Mutational analysis of a nanobody against CopC

A surface of β-strands and adjoining loops, with charged, polar and nonpolar side chains close together, poses a chemical problem: a binder must make up for the water it displaces from each kind of group. Here that surface belongs to the copper homeostasis periplasmic binding protein CopC from Burkholderiales, and the binder is a 117-residue nanobody. All structures and effects on binding are computed rather than measured.

Target sequence: MKNLLTLSTLALATSLATSPAFAHAKLQSSNPADGAALATAPTELRLKYNEPVEIAMSSIKLIGPGNAAVVTDKIAADPRDDKALVQPLPKLAPGEYRVQWNTMGRDGHHTKGEIRFTVK

Starting nanobody: QVQLQESGGGLVEAGGSLRLSCLGSGLTDSDFLMGWFRQAPGKEREFVASILLSDGSTNYADSVKGRFTISRDNAKNTVYLQMSSLKPEDTAVYYCAGGSFENPEVWGQGTQVTVSS

The predicted pose of the binder on its target:
């Protein structure tokens, strides 16, 4: 007589019940990395998320030295990576920059965050 | 406080047209993105179209390209969705939604669009 049947059925039921709410989109990495100090101004910003994001409901604001808003082109899709946002950048002067992002994940909820980098 | 209110939903025959409106109140952000989502019974909510209020740039889901047009009237704080060549598959509750860094997630209450065959 095997006593394992009662334990395995209970464990299986509890694992199925614990999966309904996965995390919202979360920034996994960026280039420039958060806190990076760069000798050469970057020509694009790349944000990589843990899940696919809806680029059409995403925005990026770049803030430069003196809290000055930096005018940028439209956010670009990466056609080979639906977890990434690509922001082309204009020529950046030396100084500190803040990147404020807002995006929508697969669950339909927006998340936001900020990264920083410095151009020497 | 940002609020969004949809209007213009209704019943329309296949092949017909309908214009939805989304009135925004409390909009102060130049980077506010507004758009439309829809949800049919038993299906996940899906993106339809969006417009960035600062420059008017637009995006569309593939399923509506060439049939739907999103536009804005910033003086009236209103975004429109002109729907043409409507199909029964377009039947859904349509939600106006938007966000910016300062106001990351705002949803309207939804308006029903029903396309009869």
């Amino acid at each position: 007589m095997k006593n394992l049947l009662t334990l395995s059925t209970l464990a299986l039921a509890t694992s199925l019940a614990t999966s309904p709410a996965f995390a919202h989109a979360k920034l996994q990495s960026s280039n420039p990395a958060d806190g990076a100090a760069l000798a050469t101004a970057p020509t694009e910003l790349r944000l990589k998320y843990n899940e696919p994001v809806e680029i059409a409901m995403s925005s990026i604001k770049l803030i430069g030295p003196g809290n000055a808003a930096v005018v940028t082109d439209k956010i670009a899709a990466d056609p080979r990576d639906d977890k990434a946002l690509v922001q082309p950048l204009p020529k950046l002067a030396p100084g500190e920059y803040r990147v404020q992002w807002n995006t929508m994940g697969r669950d339909g909820h927006h998340t936001k965050g900020e990264i920083r980098f410095t151009v020497k | 406080q940002v609020q969004l209110q949809e209007s213009g939903g209704g019943l329309v025959e296949a092949g017909g047209s309908l214009r939805l409106s989304c009135l925004g109140s409390g909009l102060t952000d130049s980077d506010f993105l507004m758009g439309w989502f829809r949800q049919a019974p038993g299906k996940e909510r899906e993106f339809v179209a969006s417009i960035l209020l600062s420059d008017g740039s637009t995006n569309y889901a593939d399923s509506v390209k060439g049939r739907f047009t999103i536009s804005r009237d910033n003086a009236k704080n209103t975004v429109y969705l002109q729907m043409s060549s409507l199909k029964p598959e377009d039947t859904a509750v349509y939600y106006c939604a938007g966000g910016s860094f300062e106001n990351p997630e705002v949803w309207g209450q939804g308006t029903q669009v029903t396309v009869s065959s």

Residues are numbered sequentially along each chain, without an antibody numbering scheme. Every mutation is made in the current lead, initially the starting nanobody, whose placement on the target is uncertain.

(1) Evaluating F to T at position 101, in CDR3, suggests poorer predicted binding. A small hydroxyl-bearing side chain replaces an aromatic ring, but neither design docks reliably enough for contacts to explain the loss.

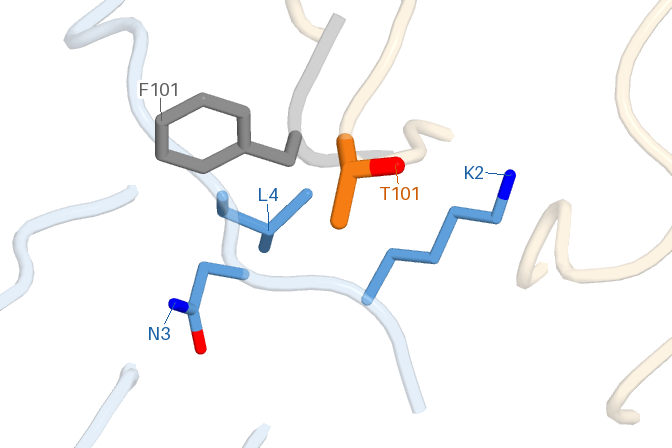
F to T at position 101 near target K2, N3 and L4, with the old binder laid onto the new pose (old side chain gray, new orange, target residues blue). Here and below, any dashes link polar atoms that lie close in one sampled model; the text follows the consensus of the predictions, so the two can differ.

(2) For F to D at position 101, the predicted call is worse. This mutation trades the ring for a negative charge, and the binding mode remains undefined.

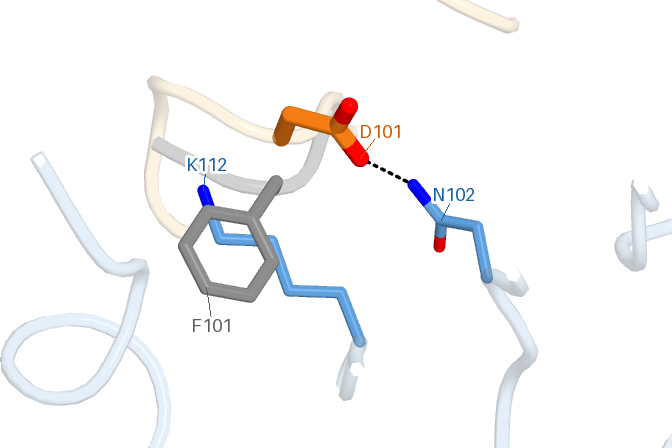
F to D at position 101 beside target N102 and K112, with the old binder laid onto the new pose.

(3) Computed affinity after F to I at position 101 stands below that of the current lead. There is still no dependable pose, but hydrophobicity alone appears insufficient to replace phenylalanine, which is retained.

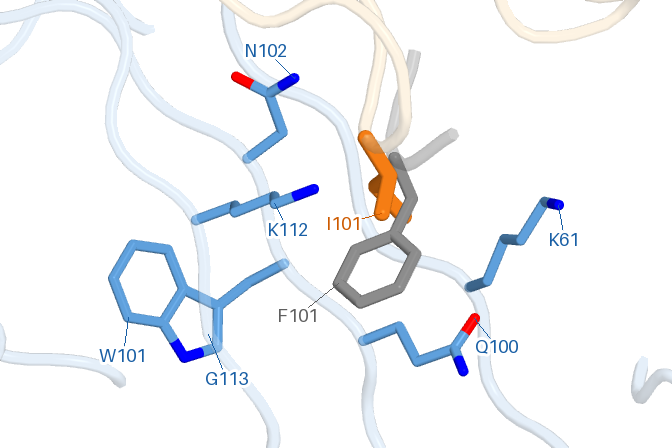
F to I at position 101, with target Q100, N102 and K112 among the residues shown.

(4) With P to T at position 104, in CDR3, the binder is predicted to perform about like the current lead. Removing proline's backbone constraint leaves the placement unresolved, and the mutation is not kept.

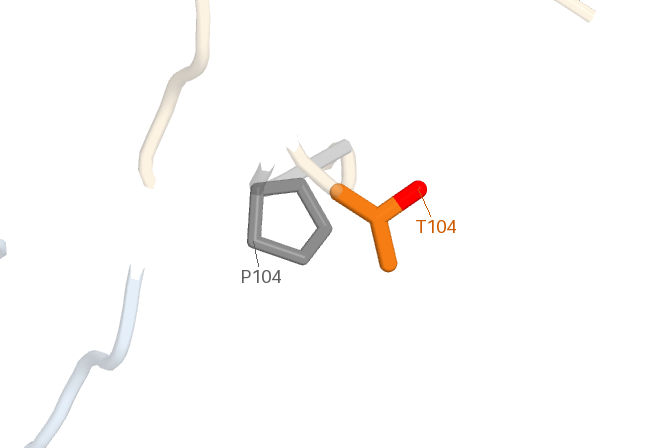
P to T at position 104, with the old binder laid onto the new pose and no target residue near enough to draw.

(5) Taken alone, L to I at position 33, in CDR1, may well give tighter binding than the current lead, according to the prediction. A credible pose emerges, with binder I33 resting against target M57. The two isomers are similarly hydrophobic, so isoleucine's branching nearer the backbone may fit the methionine better. This variant becomes the current lead.

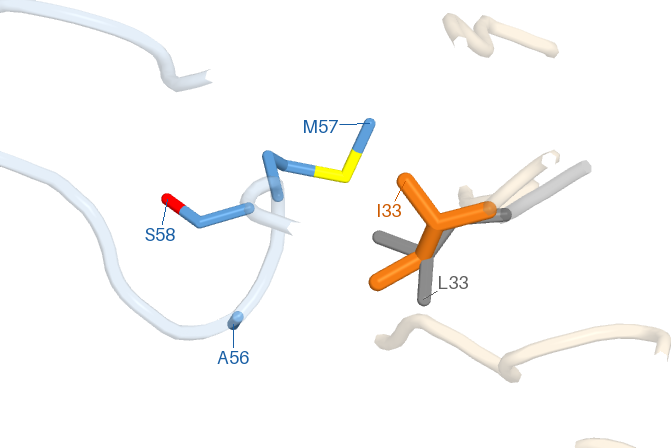
L to I at position 33, with target A56, M57 and S58.

(6) Evaluating S to P at position 100, in CDR3, suggests much poorer predicted binding. Binder S100 only grazes target N102, yet the variant loses its defined pose. Proline may restrict the loop to an unsuitable shape.

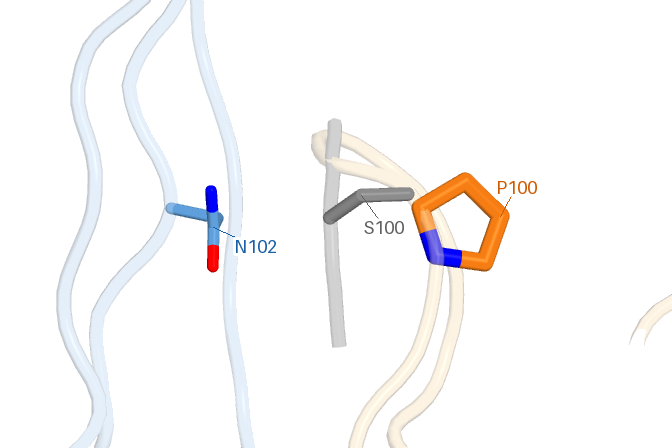
S to P at position 100 near target N102, with the variant laid onto the earlier pose.

(7) For S to Q at position 100, the predicted call is far worse. The pose again becomes uncertain, which the marginal contact with target N102 does not explain. Since both proline and flexible glutamine fare badly, the loop may depend on serine's small size or its hydroxyl.

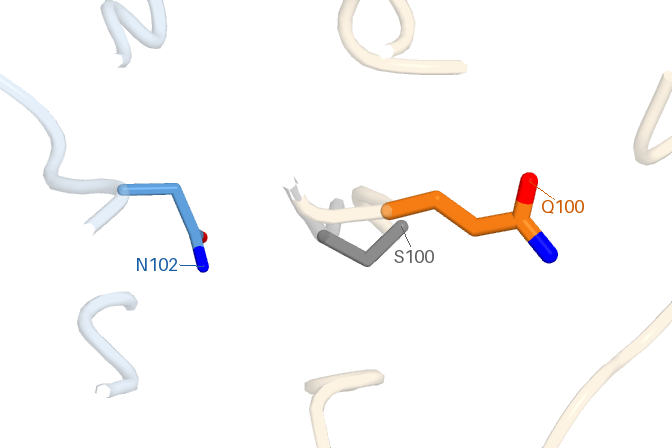
S to Q at position 100 near target N102, with the variant laid onto the earlier pose.

(8) Modelled affinity after F to L at position 101 stands far below that of the current lead. In the lead, binder F101 lies against target Q100, K112, G113 and E114, and its backbone hydrogen-bonds to K112. The leucine variant cannot be placed with confidence. A flat ring plausibly covers the glycine and the aliphatic stems of its neighbors better than a branched chain can.

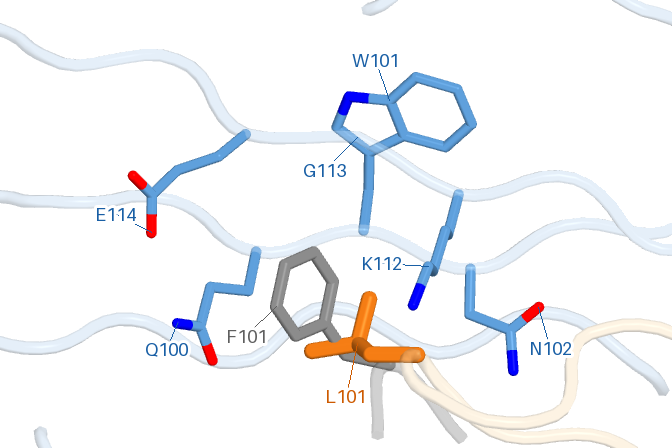
F to L at position 101, with target Q100, K112, G113 and E114.

(9) With I to N at position 33, the binder is predicted to underperform the current lead. Asparagine keeps the contact with target M57, adds one with A56 and hydrogen-bonds to the S58 backbone. Elsewhere, binder F37, S50 and L52 gain contacts with target G108, M57 and A56, respectively. However, binder framework residues F37 and F47 both leave target M57, and F47 also leaves A56. The new contacts apparently do not repay that lost aromatic packing.

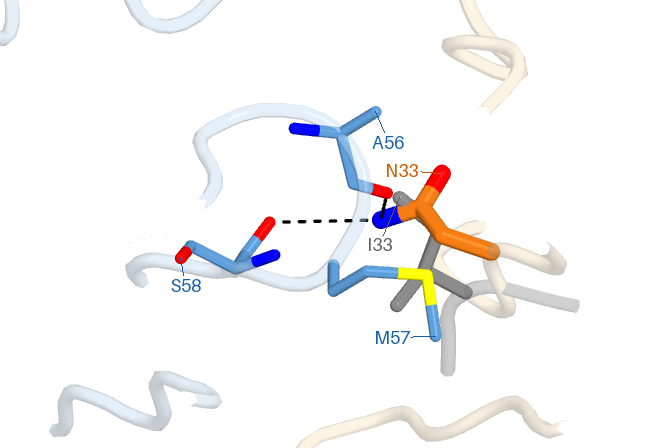
I to N at position 33, with target A56, M57 and S58.

(10) F to I at position 101, now in the lead carrying I33, is expected to give far weaker binding. A reliable pose is lost, along with the ring that covers target Q100 and K112 to E114. As with leucine, an aliphatic side chain seems a poor match for this patch.

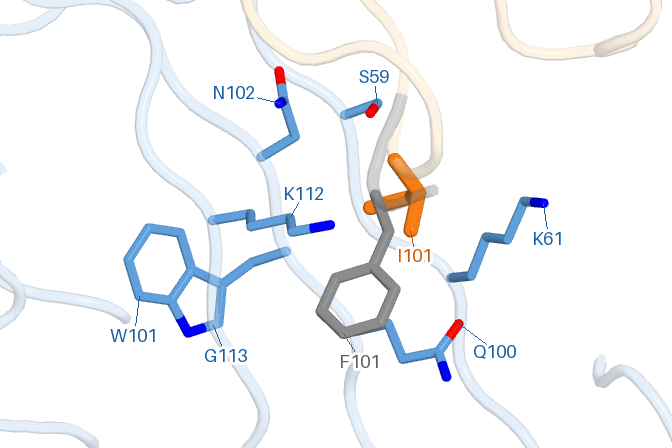
F to I at position 101, with target Q100, N102, K112 and G113.

(11) Evaluating G to F at position 99, in CDR3, suggests much better predicted binding. Glycine only skims target N102 and H110, whereas phenylalanine packs against both and against M57 and M104. The ring probably fills a vacant space, burying the nonpolar methionine surfaces. New hydrogen bonds join binder D31 and the F101 backbone to target N102, and binder E105 to the target H110 backbone. Binder P104 gives up its backbone bond to target H110 and its packing against K112. This variant becomes the current lead.

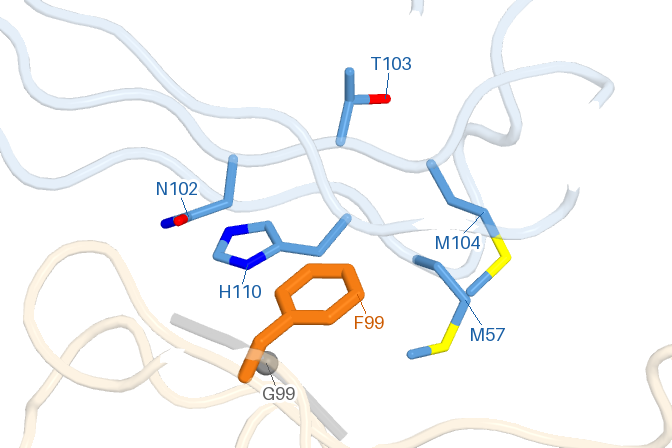
G to F at position 99, with target M57, N102, M104 and H110.

(12) For N to V at position 103, in CDR3, the predicted call is worse. Either residue merely brushes target H110, so the effect is probably indirect. Binder N59 gains a hydrogen bond to target K74, and binder F101 and W107 gain packing against target N102 and G108, respectively. Binder D31, however, loses hydrogen bonds to target S59 and N102 and packing against K61, which may outweigh those gains.

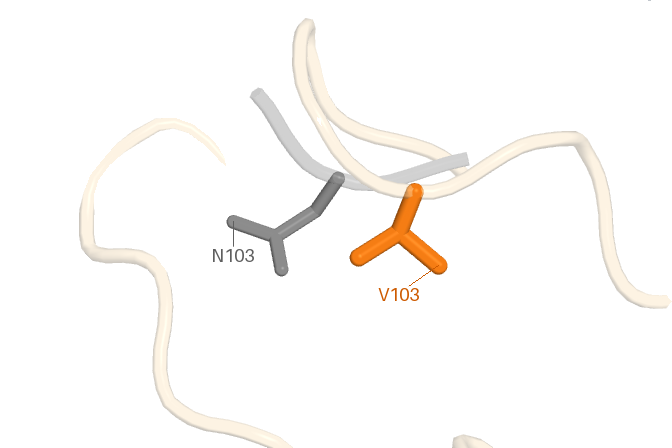
N to V at position 103, with no target residue near enough to draw.

(13) Computed affinity after I to D at position 33 stands far below that of the current lead. Isoleucine's contact with target M57 gives way to an unresolved pose. A carboxylate is costly to strip of water, and a methionine neighbor would presumably offer little in return.

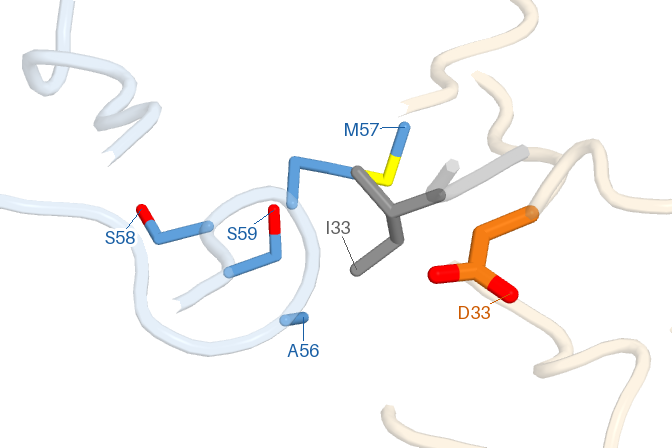
I to D at position 33, with target A56, M57, S58 and S59.

(14) With F to V at position 101, the binder is predicted to underperform the current lead by a wide margin. Valine preserves the backbone hydrogen bond to target K112 but loses the one to N102 and all the ring's packing. Binder D31 also loses interactions with target S59, K61 and N102. New contacts from binder I33 to target S58, and from binder W107 to target M104 and G108, do not appear to compensate.

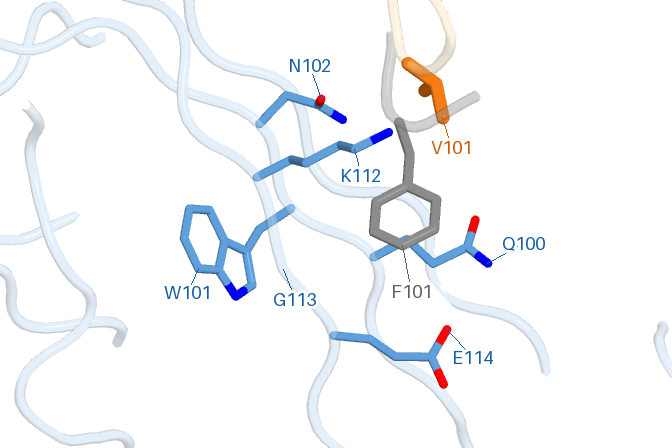
F to V at position 101, with target Q100, N102, K112, G113 and E114.

(15) Taken alone, F to N at position 99 is expected to give far weaker binding than the current lead. Asparagine hydrogen-bonds to target N102, H110 and the M57 backbone, but keeps packing only against H110. Binder D31 loses its hydrogen bonds to target S59 and N102, and the binder F101 backbone loses its bond to N102. Filling the space beside the methionines seems to matter more than adding local polar bonds.

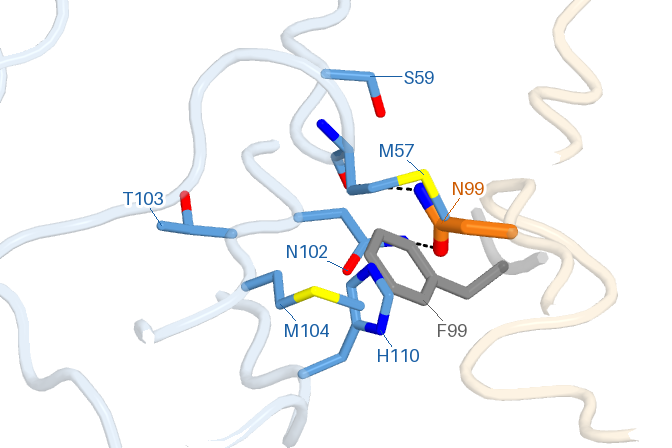
F to N at position 99, with target M57, N102, M104 and H110.

(16) Evaluating E to H at position 105, in CDR3, suggests much poorer predicted binding. Glutamate lies against target H109 and H110, hydrogen-bonding to H109 and the H110 backbone. Histidine retains only the H110 packing, and binder F101 also loses contact with target E114. The imidazole probably cannot reproduce the carboxylate's hydrogen-bond geometry.

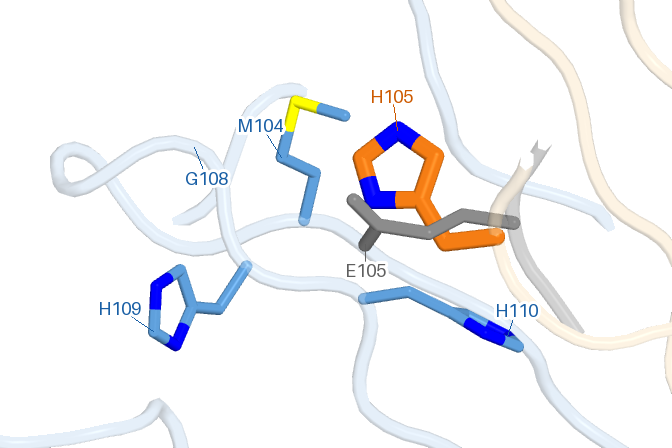
E to H at position 105, with target M104, G108, H109 and H110.

The best design overall is variant 11, which carries L to I at position 33 and G to F at position 99. It has a confidently modelled interface and is predicted to bind far better than the starting nanobody.

Final sequence: QVQLQESGGGLVEAGGSLRLSCLGSGLTDSDFIMGWFRQAPGKEREFVASILLSDGSTNYADSVKGRFTISRDNAKNTVYLQMSSLKPEDTAVYYCAGFSFENPEVWGQGTQVTVSS

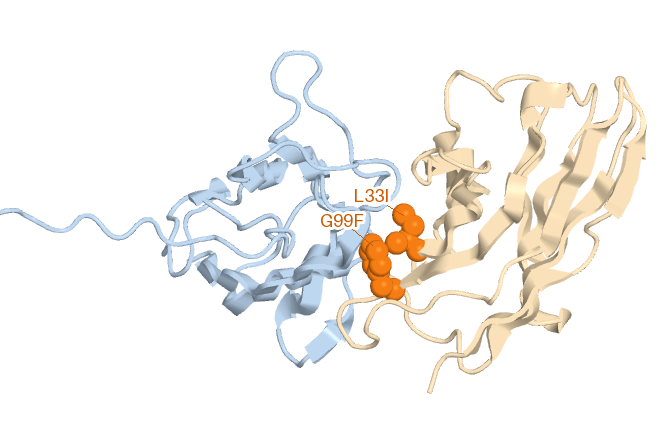
The final complex, with the target pale blue, the binder pale orange and the side chains that differ from the start as orange spheres.

The predictions favor a binder that covers the target's methionines with well-fitted nonpolar groups: phenylalanine at position 99 against target M57 and M104, and isoleucine at position 33 against M57, supported by framework F37 and F47. They also favor phenylalanine at position 101, spanning target Q100 and K112 to E114. Acidic side chains supply polar contacts around this core, with binder E105 bonding to target H109 and H110, and binder D31 forming a salt bridge with target K61 and hydrogen bonds to S59 and N102. No variant tests D31 directly, nor the CDR2 contacts with target A56 and K74.

The predictions disfavor leucine, asparagine or aspartate at position 33, glycine or asparagine at 99, smaller nonaromatic residues at 101 and histidine at 105. They also favor keeping binder S100 and N103, although both make little contact. On this target, extra hydrogen bonds are not predicted to help when they come at the cost of packing against the methionines.